User: The target is a YopX protein domain-containing protein from Flavobacteriales.

Target sequence: MTQWKFDSIIEEDKEHKIKGLNIWSHYWHCTDRKIEVRDPFEGQVYYFNEYEIDDGPEKVSFVAGEYANGKLGLYIKDELSGEKL

Starting antibody Fv, numbered sequentially along each chain: VH: EVQLQESGPSLVKPSQTLSLTCSVTGDSITSGDWSWIRKFPGNKLEYMGYINKGGSTYYHPSLKSRISITRDTSKNQYYLQLNSVTTEDTATYYCARLPLDYWGQGTSVTVSS VL: DIVLTQSPATLSVTPGDSVSLSCRASQSDSLQRHWYQQKSHESPRLLIKYATFLVSGIPSRFSGSGSGTDFTLSINSVETEDFGMYFCQQGRKHPLTFGGGTKLEIK

Co-folded model of the target and the binder:
């Protein structure tokens, strides 16, 4: 069981790290899964692609996509952050 | 600054193996994903494959039976081997870091008797 | 394979014109749409990554747009240094593929 939660707006001049990996330094392999997410502005529903970065023994996954306003959102799993007890 | 440079022969005979080297400076090859791309006469680009930071490879399905991409982390180099070449393999070969933000200058390879 | 169809094949313009280069994919819905410039005797240079992000150091007259299967590279007020080949590239599915290119040339 996992939930995808909003992490940040993706910006070219900022680091966006997932488990210590800067997404700009790695290729985003599309998994073809569409994930239902809500934007952080008015809660509008979008269906964005899941991506994987193939770096080491486990693949690091995230969800990203473009909102109607042209900004790109980044979503992560709680289990990918390693914050569950 | 990341820099890549291809090296290898400019002329290879049909049925031989094409071997190219990419020398990388400004970054460790264990910190990125490293690819080979070629450009045919007529401006067609083909993505050949890559080696990831962990050493695992992906190859274009049409090349899978005759391509090998390897690396030497102590020399900070990675390599292309393409077996059993034909004249259709004549192209300019590039090494590049994924997501293709840094490219080498390219090396022209002609396959001819 | 995802096929990328670029149009027009050649675009002849005068410096100062604004232009749009089209890339149409056989499948849609990926941020994995990238644009490259290649001038004569040079390596390809990444201009736009992940659909809309202008790469650091690329002039602001370049922009990427589009959604679904139709993507566009726009150049606002073409400069003489902009003439050359332009390629789109998809990263949604293996094998990764490039479009056939658009040649931007002086009228």
């Amino acid at each position: 069981m996992t939930q995808w939660k909003f992490d940040s707006i993706i910006e070219e001049d900022k680091e966006h790290k997932i488990k210590g990996l800067n997404i700009w330094s790695h290729y985003w392999h599309c998994t073809d899964r569409k994930i239902e997410v809500r934007d952080p502005f008015e809660g509008q529903v979008y269906y964005f692609n899941e991506y994987e970065i193939d770096d080491g023994p486990e693949k690091v996954s995230f969800v990203a996509g473009e909102y109607a306003n042209g900004k790109l959102g980044l979503y992560i799993k709680d289990e990918l952050s390693g914050e569950k007890l | 600054e990341v820099q890549l440079q291809e090296s290898g022969p400019s002329l290879v005979k049909p049925s031989q193996t094409l071997s190219l080297t990419c020398s990388v400076t400004g970054d460790s090859i264990t910190s990125g994903d490293w690819s080979w791309i070629r450009k045919f006469p007529g401006n067609k680009l083909e993505y050949m494959g890559y080696i990831n930071k962990g050493g695992s490879t992906y190859y274009h399905p049409s090349l899978k039976s005759r391509i090998s991409i390897t690396r030497d982390t102590s020399k900070n180099q990675y390599y292309l081997q393409l077996n059993s070449v034909t004249t259709e393999d004549t192209a300019t070969y590039y090494c590049a870091r994924l997501p293709l933000d840094y490219w080498g200058q390219g090396t022209s390879v002609t396959v001819s008797s | 394979d995802i096929v990328l169809t670029q149009s027009p094949a050649t675009l002849s313009v005068t410096p100062g014109d604004s232009v749009s280069l089209s890339c149409r994919a056989s499948q849609s819905d990926s941020l994995q749409r990238h644009w490259y410039q290649q001038k004569s005797h040079e390596s390809p240079r990444l201009l736009i990554k992940y659909a809309t992000f202008l790469v650091s150091g690329i002039p602001s007259r370049f922009s990427g747009s589009g959604s679904g299967t139709d993507f566009t590279l726009s150049i606002n007020s073409v400069e003489t240094e902009d003439f050359g080949m332009y390629f789109c590239q998809q990263g949604r599915k293996h094998p990764l593929t490039f479009g056939g290119g658009t040649k931007l040339e002086i009228k």

All structures and binding outcomes here come from computed predictions, not measurements.

With H: and L: marking the antibody's heavy and light chains, and target residues unprefixed, what is the net effect of S to R at position L:30 and K to N at position L:49?

Expert: A predicted net loss in binding. L:S30 in CDR-L1 only grazes Y51, while the framework residue L:K49 lies against W24 and forms a salt bridge with E12. The variant cannot be placed reliably, so its contacts are unknown. Losing the charge that pairs with E12 may hurt, as may the bulky arginine. The starting design remains the current lead.

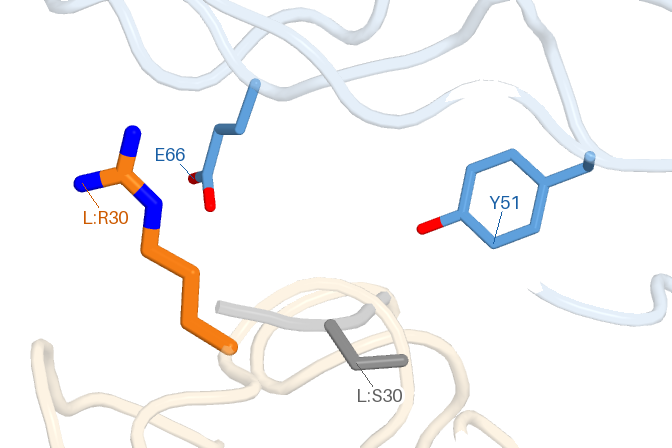
S to R at position L:30, overlaid on the starting pose near Y51 and E66, with the old side chain gray, the new one orange and target residues blue. Throughout, dashed lines are the polar contacts of just the one model drawn; the text counts only contacts that most of the models share.

User: Do K to Y at position H:53 and L to N at position H:98 compromise recognition?

Expert: No, predicted recognition is about the same. In CDR-H2, H:K53 hydrogen bonds to H26 and touches D55. Tyrosine gives up that bond but rests against L21, H26 and D55. In CDR-H3, H:L98 leans on Y27, which asparagine hardly reaches. A gain and a loss may cancel, and neither change is kept.

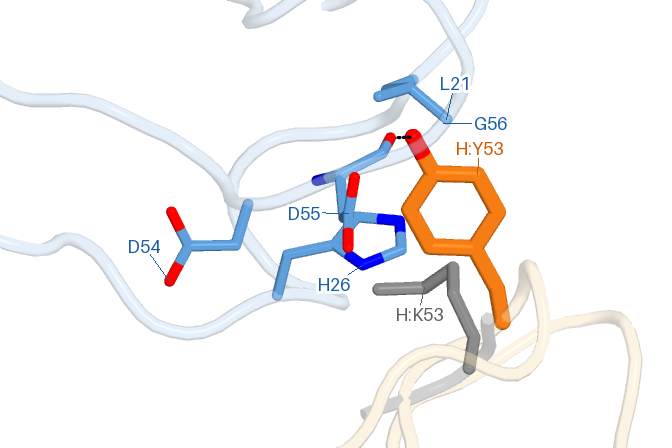
K to Y at position H:53, near L21, H26 and D55.

User: Do L to T at position L:31 and Y to F at position L:50 make the binder stick better?

Expert: No, predicted binding is worse. L:L31 in CDR-L1 nestles among Y51, A64, G65 and L72, with a backbone hydrogen bond to Y51. L:Y50 in CDR-L2 lies against W24 and W28. No dependable pose emerges for the variant. Threonine may be too small and polar for that largely hydrophobic patch, though the lost tyrosine hydroxyl could also matter.

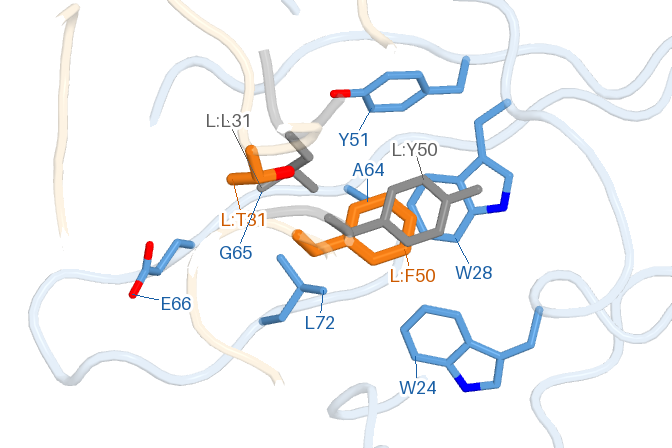
L to T at position L:31 and Y to F at position L:50, with W24, W28, Y51, A64 and L72.

User: Is the variant with L to I at position L:31 and T to K at position L:52 worth pursuing?

Expert: Not for binding, which is predicted to stay about level. Isoleucine keeps Y51, A64 and L72 and adds W28, but loses G65 and the backbone bond to Y51. In CDR-L2, L:T52 only skims E66 and L72, whereas lysine forms a salt bridge with E66 and a hydrogen bond to the G70 backbone. The changes may offset each other, and neither is carried forward.

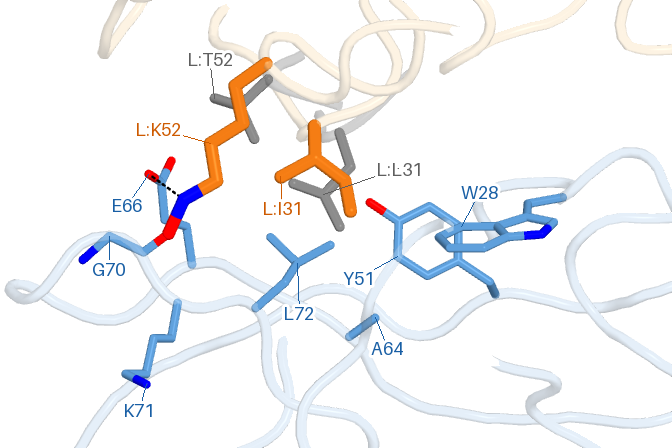
L to I at position L:31 and T to K at position L:52, with W28, Y51, E66, G70 and L72.

User: What is the net effect of L to Y at position L:31 and K to R at position L:49?

Expert: A net loss in predicted binding, with no trustworthy pose to inspect. Tyrosine may be too large for leucine's place beside A64 and G65. Arginine keeps the positive charge, but its broader tip may fit differently between E12 and W24. Either could be responsible.

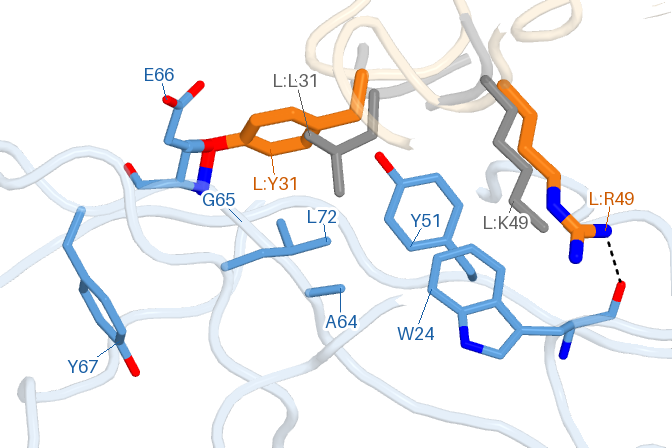
L to Y at position L:31 and K to R at position L:49, with W24, Y51, A64 and L72.

User: Do S to T at position H:31 and F to W at position L:53 compromise recognition?

Expert: Yes, predicted recognition suffers. H:S31 in CDR-H1 has no consistent target contact, while L:F53 in CDR-L2 sits among I10, E11, E12, W24 and L72. The variant's placement is too uncertain to read, but crowding by the larger tryptophan seems the likelier cause.

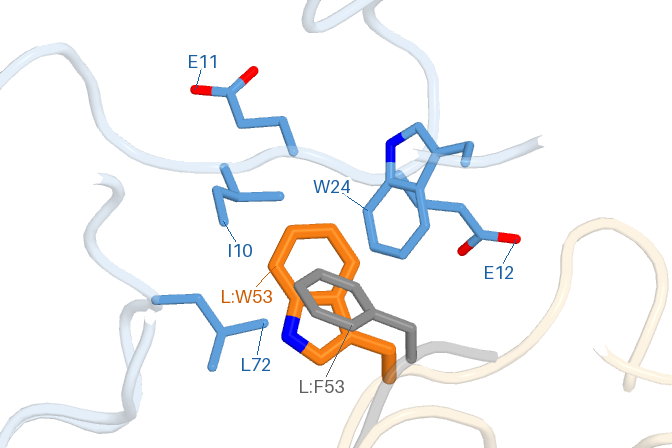
F to W at position L:53, with I10, E11, E12, W24 and L72.

User: Do S to D at position L:30 and T to K at position L:52 make it stick better?

Expert: Yes, predicted binding improves, and this becomes the current lead. Where serine only brushed Y51, aspartate rests against it and makes a hydrogen bond, a natural role for a carboxylate beside tyrosine. L:K52 again reaches E66 and the G70 backbone, and also lies along L72. That lysine brought no net gain alongside L:I31, so either aspartate contributes here or isoleucine masked a benefit there.

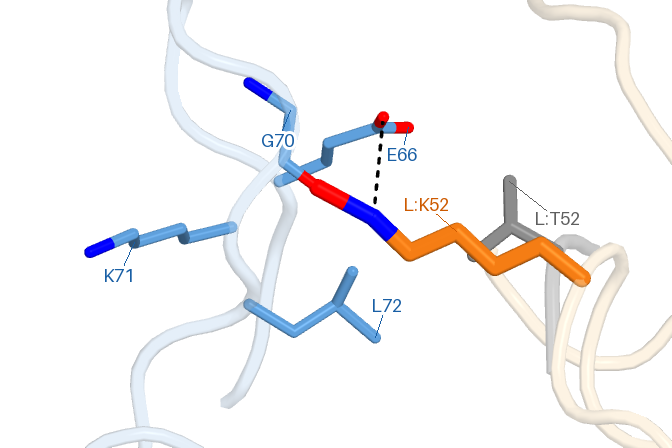
T to K at position L:52, with E66, G70, K71 and L72.

User: Is the variant with G to Y at position H:32 and K to Y at position H:53 worth pursuing?

Expert: Yes, it is predicted to bind better and becomes the current lead. H:G32 in CDR-H1 had no lasting contact, whereas tyrosine rests on S25. H:Y53 trades the salt bridge that lysine made with D55 in the previous lead for contact with L21, H26, I53 and D54. H:D33 gains a hydrogen bond to H26 and H:Y50 meets Y27, although L:K93 loses its salt bridge with D32. The rings plausibly seat the heavy chain better, but they share the credit, since H:Y53 gave no gain when paired with H:N98.

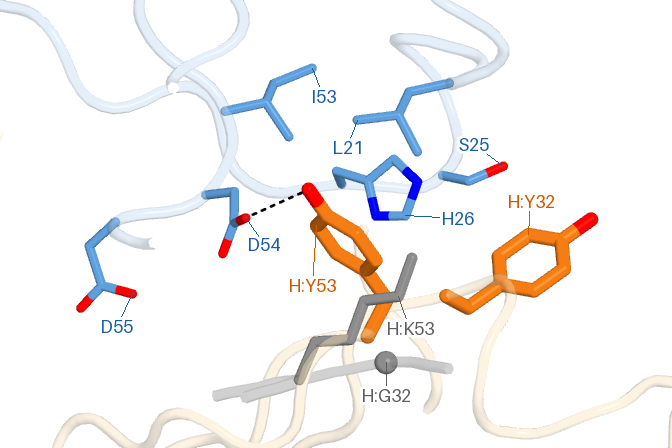
K to Y at position H:53 and G to Y at position H:32, with L21, S25, H26, I53 and D54.

User: What is the net effect of Y to L at position H:53 and Y to N at position L:50?

Expert: A predicted net loss. Leucine gives up tyrosine's broad contact and scarcely reaches H26. Hydrogen bonds from H:D33 to the Y27 backbone and from H:Y50 to H29 also disappear. L:N50 still touches W24 and W28, though a small amide probably covers tryptophans less well than a ring. Both changes may cost something.

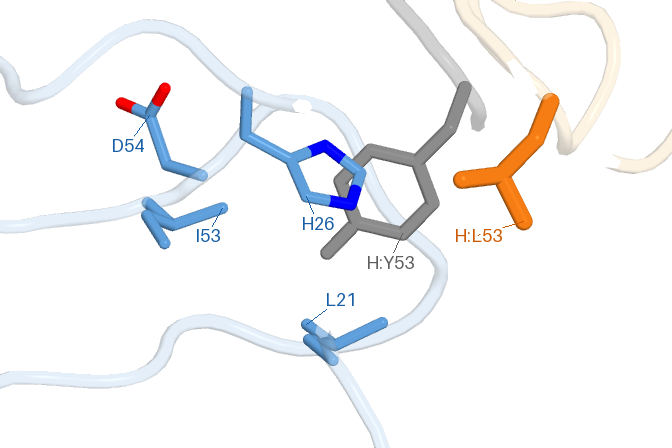
Y to L at position H:53, with L21, H26, I53 and D54.

User: Do P to M at position H:99 and L to S at position L:54 compromise recognition?

Expert: Yes, recognition is predicted to weaken. Old and new residues alike only graze the target, at W24 for H:99 in CDR-H3 and at E12 for L:54 in CDR-L2, so direct contacts don't explain it. Elsewhere, H:Y53 loses I53 and D54, and L:S56 loses a hydrogen bond to E12. The proline and leucine may help hold their loops in shape.

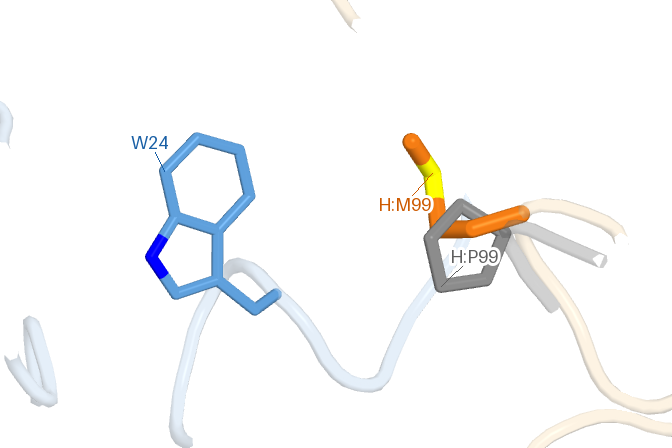
P to M at position H:99, beside W24.

User: Do S to Q at position H:56 and G to D at position L:91 make it stick better?

Expert: No, they make predicted binding worse. H:S56 in CDR-H2 hydrogen bonds to D55, which glutamine merely touches. In CDR-L3, aspartate keeps the backbone bond that L:G91 makes to Y27 and adds contact with that residue. However, H:D33 lets go of H26, and H:Y50 loses its bond to H29. The added bulk may push neighboring contacts apart.

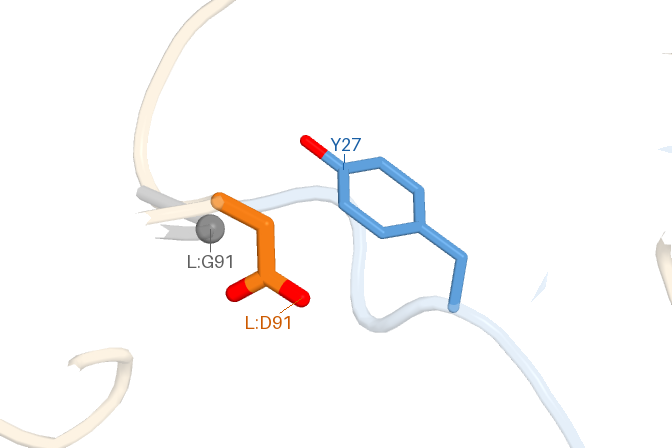
G to D at position L:91, beside Y27.

User: Is the variant with Y to K at position H:53 and R to Y at position L:92 worth pursuing?

Expert: No, it is expected to bind worse. Lysine touches H26 and regains the D55 salt bridge, but abandons L21, I53 and D54. In CDR-L3, tyrosine keeps the contact with C30 but replaces arginine's salt bridge to D32 with a hydrogen bond. The bonds from H:D33 to H26 and H:Y50 to H29 go too. Reduced coverage and the lost charge pairing at D32 are both plausible causes.

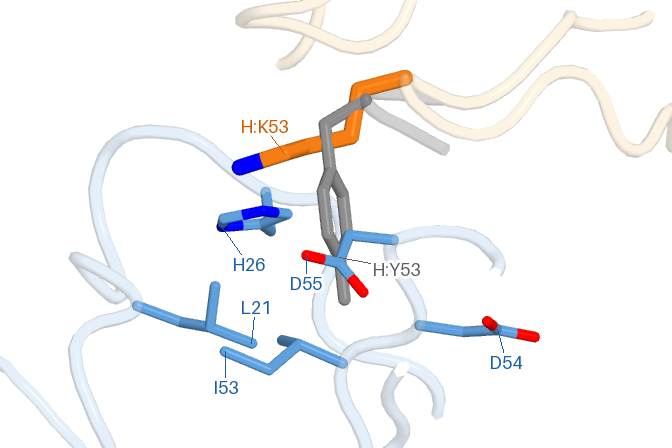
Y to K at position H:53, with L21, H26, I53, D54 and D55.

User: What is the net effect of Y to I at position H:53 and L to N at position L:31?

Expert: A large predicted loss. Isoleucine reaches only H26 and D55, and H:D33 loses its bond to the Y27 backbone. Asparagine leaves leucine's patch of Y51, A64, G65 and L72 altogether and just skims E66. A polar amide suits that surface poorly, and weakening both chains' contacts at once may explain the size of the drop.

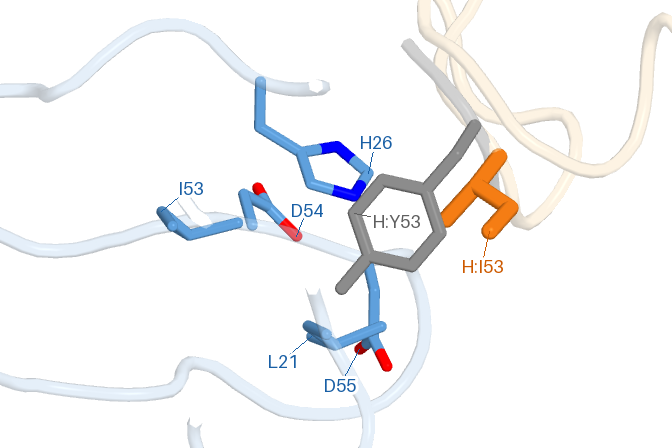
Y to I at position H:53, with L21, H26, I53, D54 and D55.

User: Do D to N at position L:29 and H to R at position L:94 compromise recognition?

Expert: No, predicted recognition improves, making this the current lead. Neither residue at L:29 in CDR-L1 holds a steady contact here. In CDR-L3, arginine keeps histidine's contact with Y27 and adds a salt bridge to D54. L:R92 gains a backbone-to-backbone bond with C30, and H:Y50 switches its hydrogen bond from H29 to D54, while H:Y53 loses I53 and D54. Arginine looks the likelier contributor, though removing a negative charge may also help against this acidic target.

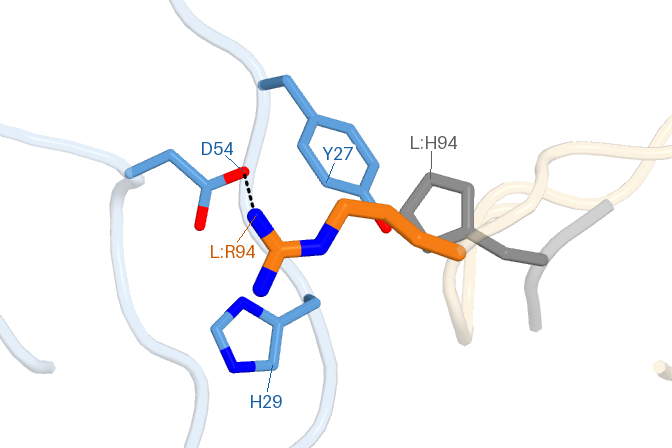
H to R at position L:94, with Y27, H29 and D54.

User: Do Y to G at position H:32 and R to H at position L:94 make it stick better?

Expert: No, predicted binding worsens. Glycine only brushes S25 and H26 where tyrosine rested on S25. Histidine keeps Y27 but loses the D54 salt bridge, and L:R92 loses its backbone bond with C30. New backbone bonds from H:S31 to S25 and H26 apparently fail to compensate. This supports keeping H:Y32 and L:R94, without separating their contributions.

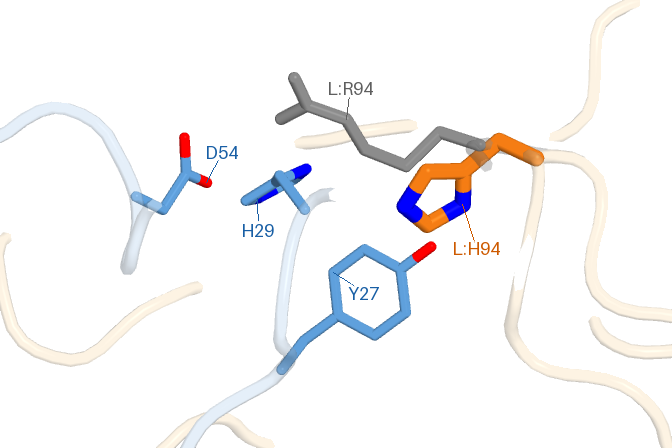
R to H at position L:94, with Y27, H29 and D54.

User: Which design is best overall, and what does this target want from a binder?

Expert: The best is the lead from round 14, carrying H:Y32, H:Y53, L:N29, L:D30, L:K52 and L:R94. It is predicted to bind far better than the start, with moderate confidence in the modelled interface.

Its sequence: VH: EVQLQESGPSLVKPSQTLSLTCSVTGDSITSYDWSWIRKFPGNKLEYMGYINYGGSTYYHPSLKSRISITRDTSKNQYYLQLNSVTTEDTATYYCARLPLDYWGQGTSVTVSS VL: DIVLTQSPATLSVTPGDSVSLSCRASQSNDLQRHWYQQKSHESPRLLIKYAKFLVSGIPSRFSGSGSGTDFTLSINSVETEDFGMYFCQQGRKRPLTFGGGTKLEIK

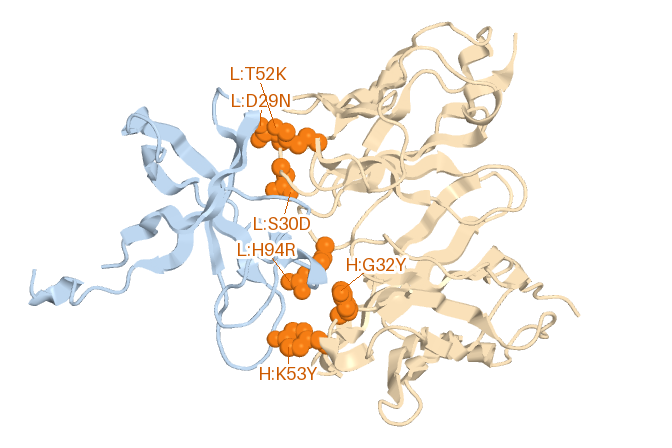
The whole final complex, with the target pale blue, the binder pale orange and side chains that differ from the start as orange spheres.

The predictions favor a hydrophobic center on the light chain: leucine at L:31 against W28, Y51, A64 and L72, tyrosine at L:50 against W24 and W28, and phenylalanine at L:53 against I10, W24 and L72. Around it, they favor positive side chains facing the target's acids: L:K49 with E12, L:K52 with E66, L:R92 and L:K93 with D32, and L:R94 with D54. L:D30 adds a hydrogen bond to Y51. On the heavy chain, they favor tyrosines at H:32, H:50 and H:53 along the S25 to Y27 stretch, with H:D33 hydrogen bonding to it.

Because every change came paired, the cautions are inferences. The predictions argue against polar or oversized residues at L:31, a larger ring at L:53, replacing L:K49 or L:Y50, giving up the ring at H:53, and disturbing small or loop-shaping residues such as L:G91 and H:P99.